# Fitting a minibinder to a DeoR-type helix-turn-helix protein

A surface that mixes acidic, basic and greasy side chains poses a chemical dilemma. A binder must cover the nonpolar parts while offering partners to any charges it takes out of water. The target here, an HTH deoR-type domain-containing protein from unclassified Lachnospiraceae, presents such a mixture across its helices and loops.

The target sequence, possibly one domain of the protein: MDTAHRRMEIISILSAKGHVTMAELAWELEVSRRTIMNDIISLSYDYPVYTKPGGGGGVFITENYKPYCNTLTQTELETLCRLYGKSGGKEKEILSRIIHKYGADKLEI

The starting 80-residue minibinder: SAAAEFVRLLQQGKENGSLEDSIMRAGKRNEGNAAIRRFVQQVFRAEDRIYARGETEETNAEAEAEILRLFLSFEARVNQ

Backbone model:
Amino acid sequence: MDTAHRRMEIISILSAKGHVTMAELAWELEVSRRTIMNDIISLSYDYPVYTKPGGGGGVFITENYKPYCNTLTQTELETLCRLYGKSGGKEKEILSRIIHKYGADKLEI
Amino acid sequence: SAAAEFVRLLQQGKENGSLEDSIMRAGKRNEGNAAIRRFVQQVFRAEDRIYARGETEETNAEAEAEILRLFLSFEARVNQ
Repeated sequence: MDTAHRRMEIISILSAKGHVTMAELAWELEVSRRTIMNDIISLSYDYPVYTKPGGGGGVFITENYKPYCNTLTQTELETLCRLYGKSGGKEKEILSRIIHKYGADKLEI
Repeated sequence: SAAAEFVRLLQQGKENGSLEDSIMRAGKRNEGNAAIRRFVQQVFRAEDRIYARGETEETNAEAEAEILRLFLSFEARVNQ
């Protein structure tokens, strides 16, 4: 697992669990505790992750953080809408469902 | 034996400066082995004790030394 993939996996684990210990991350990702700490430092520049020492400590992510969204980016939505306009039949129906399911938050702009 | 193969993998990690990485990787693949599990638990307990003072160059060096000591003790028992 390369460094970029490992770091995204750390975010995924934290998003699912809210917090984990350094030992748990080291064990799960099969790397040293020092490697995990370097990853957390690097991630902290772009993500709201932090560490606490002592009992009940470990690696945390801000409780309201949602690291990925089940929604389309603006560019993805614009692209799908263009394809929808040129499509017909079953393809148009499927595109409509995708746009409404994953683009709903941006349709009200 | 599983323990002997585990020791051989860790010897490579020691020589390459990746002992703890090798412990985590090989330990997870051998988590069913009680002796290996106990060794990995010793490593975790040592890290918890040492890093209670924070993660600094000093505590990193202490942890590396203690992990090496724990590995050499385990290696000696396996080779008896």

All structures and binding effects here are computational predictions, with no experimental measurement behind them. The starting design has no reliably predicted position on the target. Every edit is in the binder, and each trial is compared with the running best.

## Trial 1: G27V

G27V is predicted to be harmful. Valine adds branched bulk to the binder's helix 2, but neither version docks convincingly, so contacts cannot explain the decline. The starting design remains the running best.

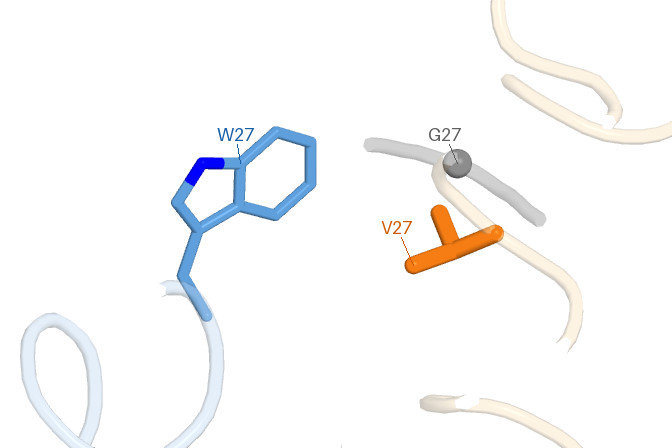
G27V near target W27, with the old side chain gray, the new one orange and target residues blue. In every panel, a dashed line is a polar contact in that particular model; the text follows the consensus of the predictions, so the two can differ.

## Trial 2: D21P + A61P + E64K

The prediction for D21P + A61P + E64K is harmful, and the set is dropped. Placement on the target stays uncertain. Proline lacks a backbone NH and could disturb binder helices 2 and 4, although no edit is tested alone.

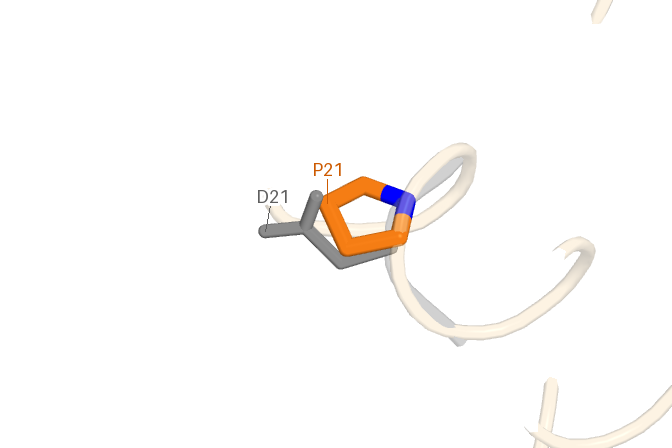
D21P, with the old binder laid onto the new pose and no target residue near enough to draw.

## Trial 3: E64R

E64R is predicted to be helpful and is carried forward. The binder now settles into a credible pose, with its helix 4 arginine close to target R34. Like charges normally repel, so this contact does not explain the gain.

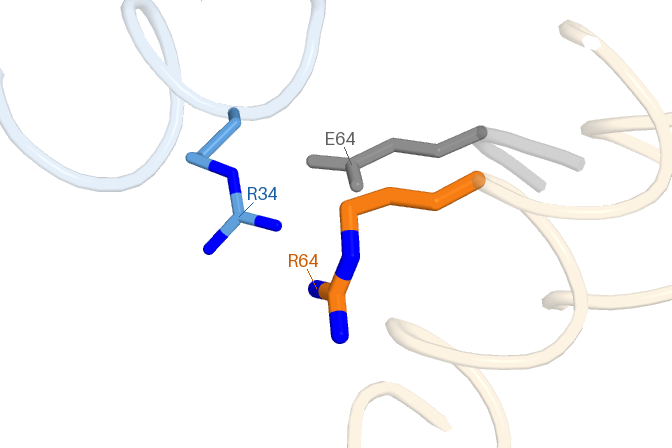
E64R beside target R34.

## Trial 4: E20S

E20S comes out as harmful in the prediction and is discarded. Binder E20, in helix 2, rests against target S32; with serine there, the pose becomes unreliable. Glutamate's reach or charge may help position the helix.

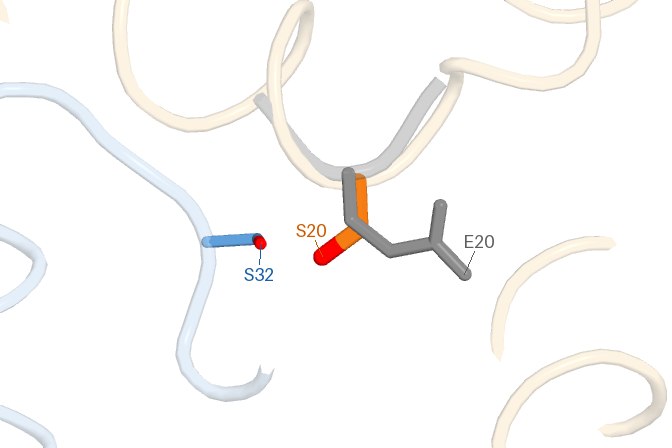
E20S beside target S32.

## Trial 5: A4L + F44N + R64E

Together, A4L + F44N + R64E are predicted to be harmful, so the running best stands. Binder A4, in helix 1, has no lasting contact, whereas F44, in helix 3, lies against target A23 and W27. The variant gives up that aromatic ring, reverses trial 3 and no longer docks clearly. Either loss could be responsible.

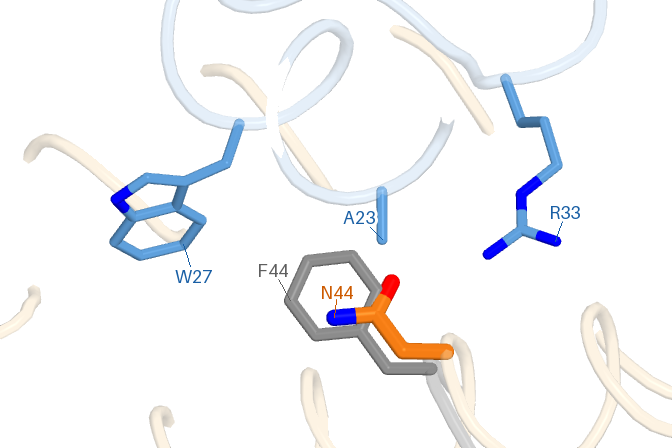
F44N with target A23, W27 and R33.

## Trial 6: S18T + M24V + N60L

S18T + M24V + N60L is predicted to be very helpful, and all three edits are kept. In helix 2, binder residue 18 stays out of steady contact, while V24 retains methionine's contacts with target W27, E30 and V31 but gives up A26. In helix 4, N60 only grazes target R34, whereas L60 lies against it and hydrogen-bonds to it through the binder's backbone.

Elsewhere, binder Y51 gains contact with target M37, and binder K28 loses a salt bridge to target E28. Leucine suits the nonpolar stem of an arginine, but the credit belongs to the set.

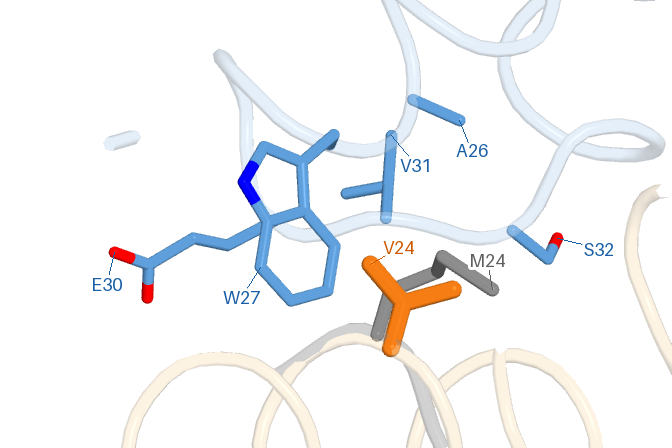
M24V among target A26, W27, E30, V31 and S32.

## Trial 7: Y51Q + E55K + L60D

Y51Q + E55K + L60D is predicted to be very harmful and is not retained. Beforehand, binder Y51 in helix 3 covers target R33 and M37, loop residue E55 touches M37, and L60 holds target R34. Afterwards, no dependable pose emerges. Replacing tyrosine and leucine with more polar residues may remove needed packing, though the charge reversal could also contribute.

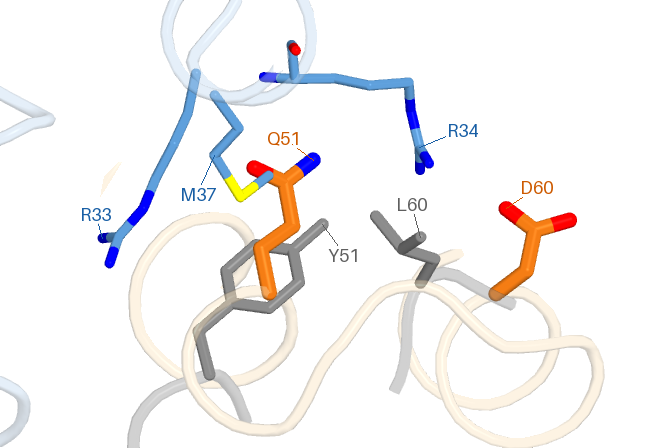
Y51Q and L60D, laid onto the earlier design's pose, with target R33, R34 and M37.

## Trial 8: E20L + D48N + E55Q

The model rates E20L + D48N + E55Q as very harmful, leaving the running best unchanged. Binder E20 and D48 (helix 3) form salt bridges with target R34 and R33, respectively, and the edits remove both charges.

The binder adopts a different pose: L20 meets target A23 and R33, N48 hydrogen-bonds to target E24, and Q55 leaves target M37 for K52 and G58. The acids probably help set the original orientation.

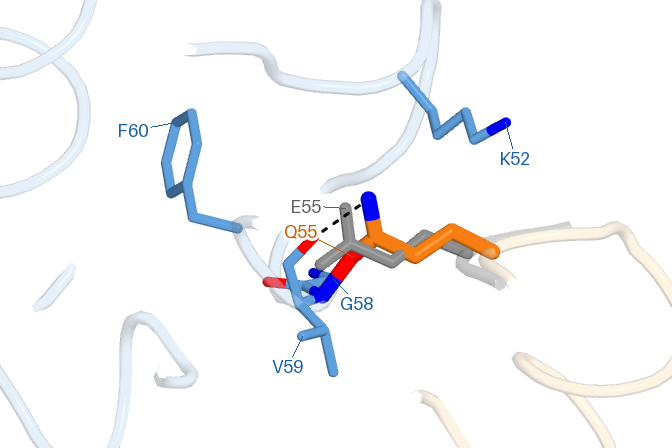
E55Q, with the old binder laid onto the new pose, near target K52, G58, V59 and F60.

## Trial 9: D21W + V24L + E55W

D21W + V24L + E55W is also predicted to be very harmful, and is set aside. Binder D21 hydrogen-bonds to target S32, including its backbone, and to T35. Binder V24 sits against target W27, E30 and V31, and E55 against M37. With bulkier residues at all three positions, the pose is uncertain. Tryptophan cannot accept hydrogen bonds as aspartate does, which offers one possible cause.

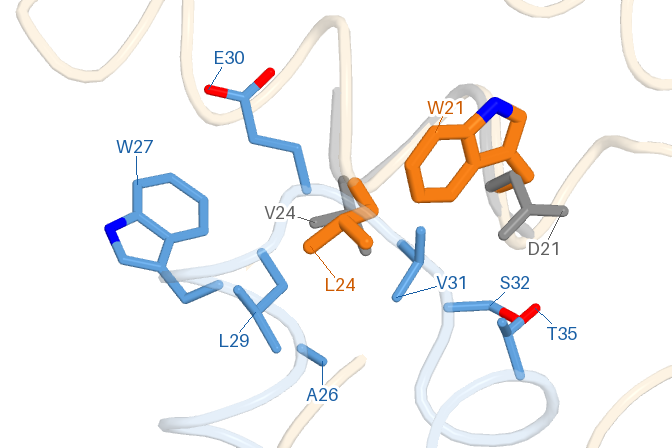
V24L and D21W, laid onto the earlier design's pose, with target A26, W27, L29, E30, V31, S32 and T35.

## Trial 10: E55Y

E55Y is predicted to be very helpful and joins the running best. Where glutamate touches only target M37, tyrosine reaches M22, R33 and M37. A broad ring plausibly suits these methionines and the arginine's stem. The earlier lysine, glutamine and tryptophan here all came with other edits, so their own effects remain unknown.

Binder E47 also gains a salt bridge to target R33, and binder R64 now leans on target R34. In exchange, binder K28 loses a hydrogen bond to the backbone of target E28, V40 leaves target W27, and F44 leaves target A23.

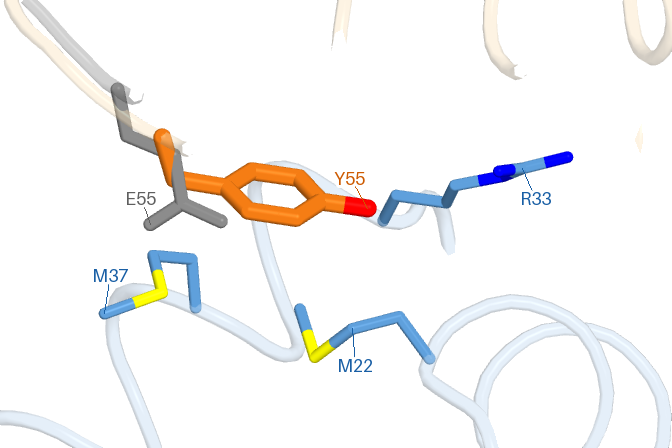
E55Y with target M22, R33 and M37.

## Trial 11: R64Q

R64Q is predicted to be harmless, with essentially no change, so arginine stays. Glutamine removes the like-charge pairing with target R34 but also most of the contact, and these effects may cancel. A positive charge at binder position 64 appears unnecessary in this design.

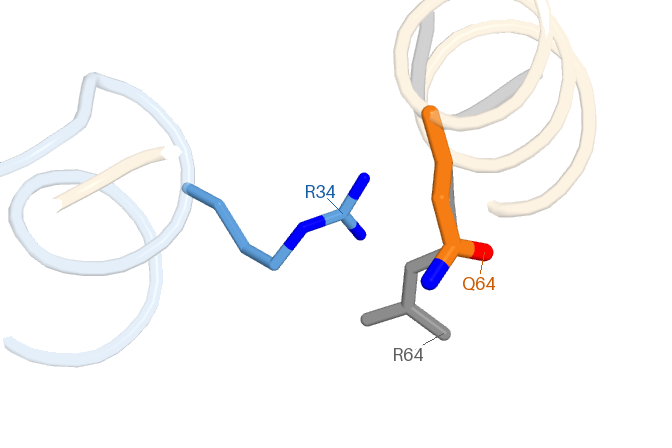
R64Q beside target R34.

## Trial 12: L60I

For L60I the prediction is very harmful, and leucine is retained. Isoleucine still touches target R34, but the backbone hydrogen bond disappears, as does binder R64's packing against R34. Binder K28's regained hydrogen bond to the backbone of target E28 does not compensate. Since the two residues are isomers, shape is the likely issue: isoleucine branches closer to the backbone.

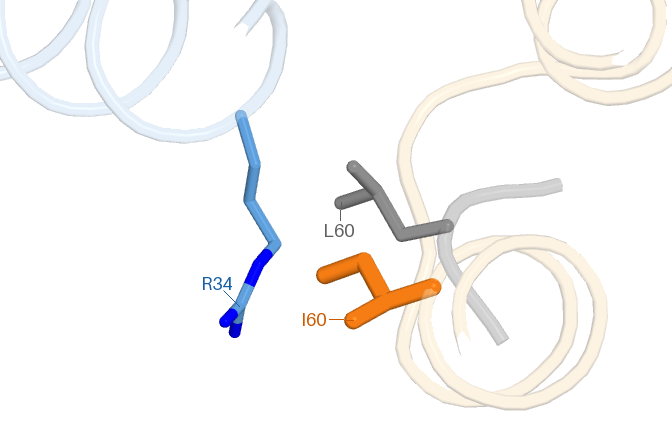
L60I beside target R34.

## Trial 13: K28Y

K28Y is predicted to be very harmful and is dropped. Binder K28, in helix 2, lies along target W27 and E30, hydrogen-bonds to W27's backbone and forms a salt bridge with E30. With tyrosine, docking becomes doubtful. A rigid, neutral ring probably cannot replace a flexible chain tipped with positive charge.

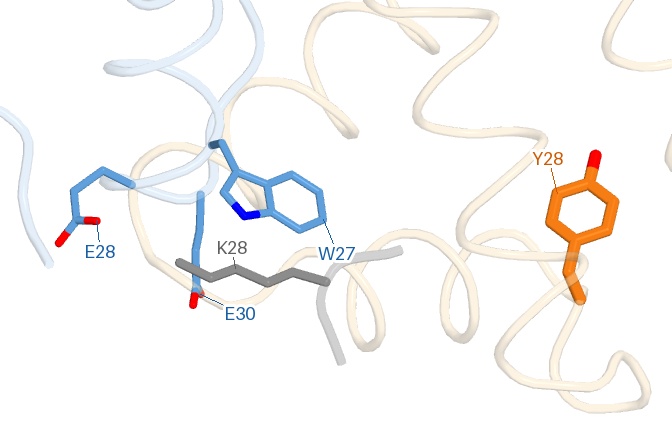
K28Y, laid onto the earlier design's pose, with target W27, E28 and E30.

## Trial 14: R29F + E47I + D48A

R29F + E47I + D48A goes no further, as it is predicted to be very harmful. Binder R29, in helix 2, pairs with target E30, while E47 and D48, in helix 3, pair with target R33. Nonpolar replacements cannot form these salt bridges, and the variant lacks a trustworthy pose. Which loss matters most is unresolved.

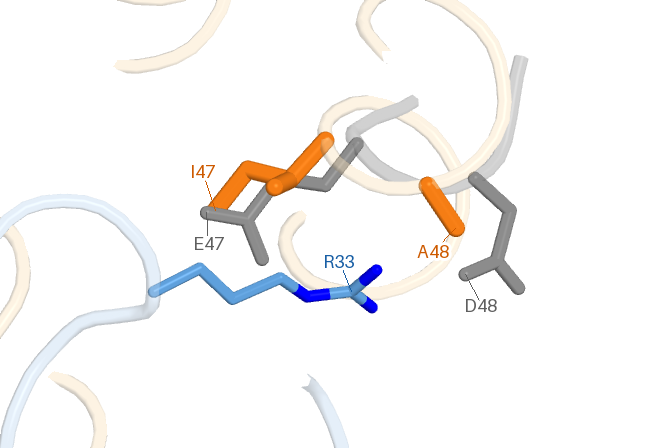
D48A and E47I, laid onto the earlier design's pose, with target R33.

## Trial 15: E31D

E31D is predicted to be harmless, bringing no real change, and is not adopted. Binder E31, in a loop, touches target W27, while the shorter aspartate makes no lasting contact. This contact seems dispensable.

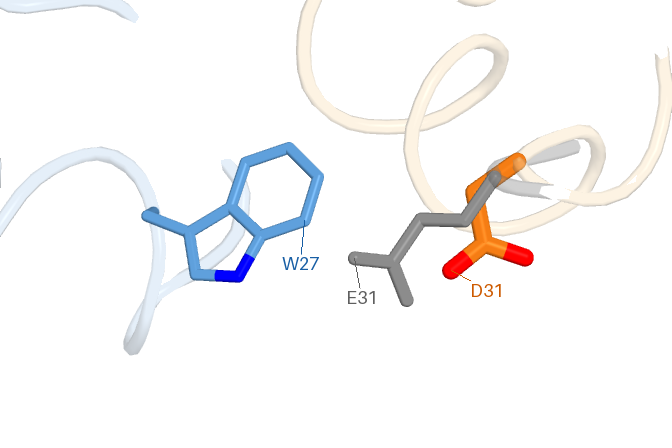
E31D near target W27.

## Trial 16: E31D + V40A + F44V

In combination, E31D + V40A + F44V are predicted to be very harmful, and the running best holds. Binder positions 31 and 44 both lose target W27, position 40 has no persistent contact either way, and the pose shifts. Because E31D alone is tolerated, suspicion falls on the helix 3 edits. Losing F44's ring is a plausible cause, although V40A could weaken the binder's own packing.

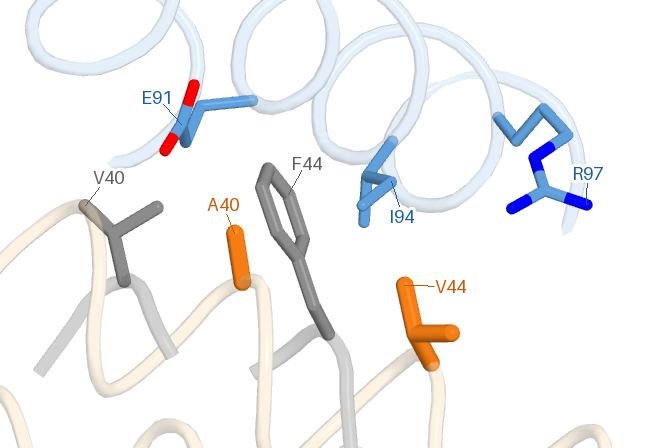
F44V and V40A, with the old binder laid onto the new pose, near target E91, I94 and R97.

## Trial 17: E20F

E20F is predicted to be very harmful and is left out. Binder E20's salt bridge to target R34 gives way to a glancing contact with target S32, and binder R64 stops packing against R34. Serine, leucine and phenylalanine at position 20 all appear in poorer designs, which suggests that the carboxylate matters.

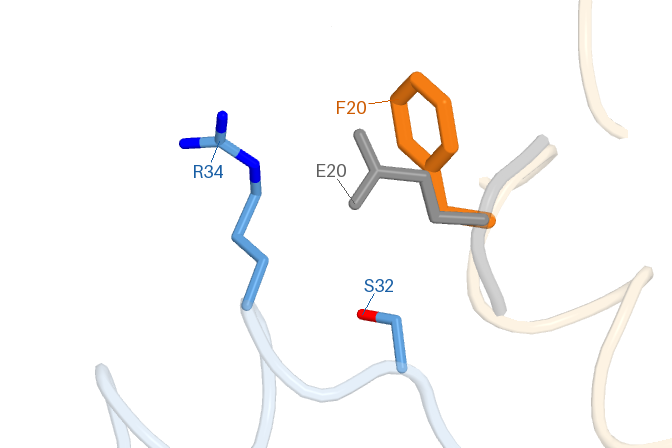
E20F with target S32 and R34.

## The final design

The best design comes from trial 10 and carries S18T + M24V + E55Y + N60L + E64R. It is predicted to be far better than the start, with a confidently modelled interface.

Its sequence: SAAAEFVRLLQQGKENGTLEDSIVRAGKRNEGNAAIRRFVQQVFRAEDRIYARGYTEETLAEARAEILRLFLSFEARVNQ

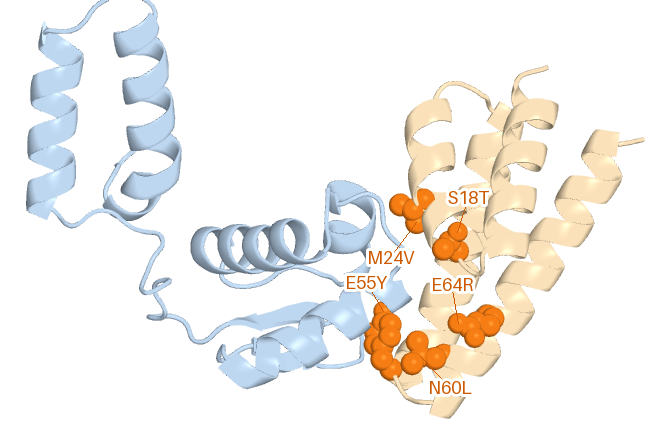
The final complex, with the target pale blue, the binder pale orange and side chains that differ from the start as orange spheres.

## What this target wants

The predictions favor a binder that gives the target's arginines both charge partners and nonpolar cover. Target R34 takes an acid at binder position 20 and leucine at 60. Target R33 takes acids at 47 and 48 and tyrosines at 51 and 55, with Y55 also covering target M22 and M37.

Around target W27, E30 and V31, the favored binder has a compact valine at 24, an aromatic ring at 44, and basic residues at 28 and 29. Binder R25 hydrogen-bonds to the backbone of target E30, and binder D21 to target S32 and T35. Single edits directly support E20, K28, Y55 and L60; the other preferences rest on grouped edits or contacts alone.

Binder position 31 tolerates aspartate, and 64 tolerates glutamine, although arginine is favored there over the original glutamate. The predictions argue against trading paired charges for greasy or neutral side chains, swapping L60 for isoleucine and, more tentatively, stripping the interface's aromatic rings or putting proline into the helices.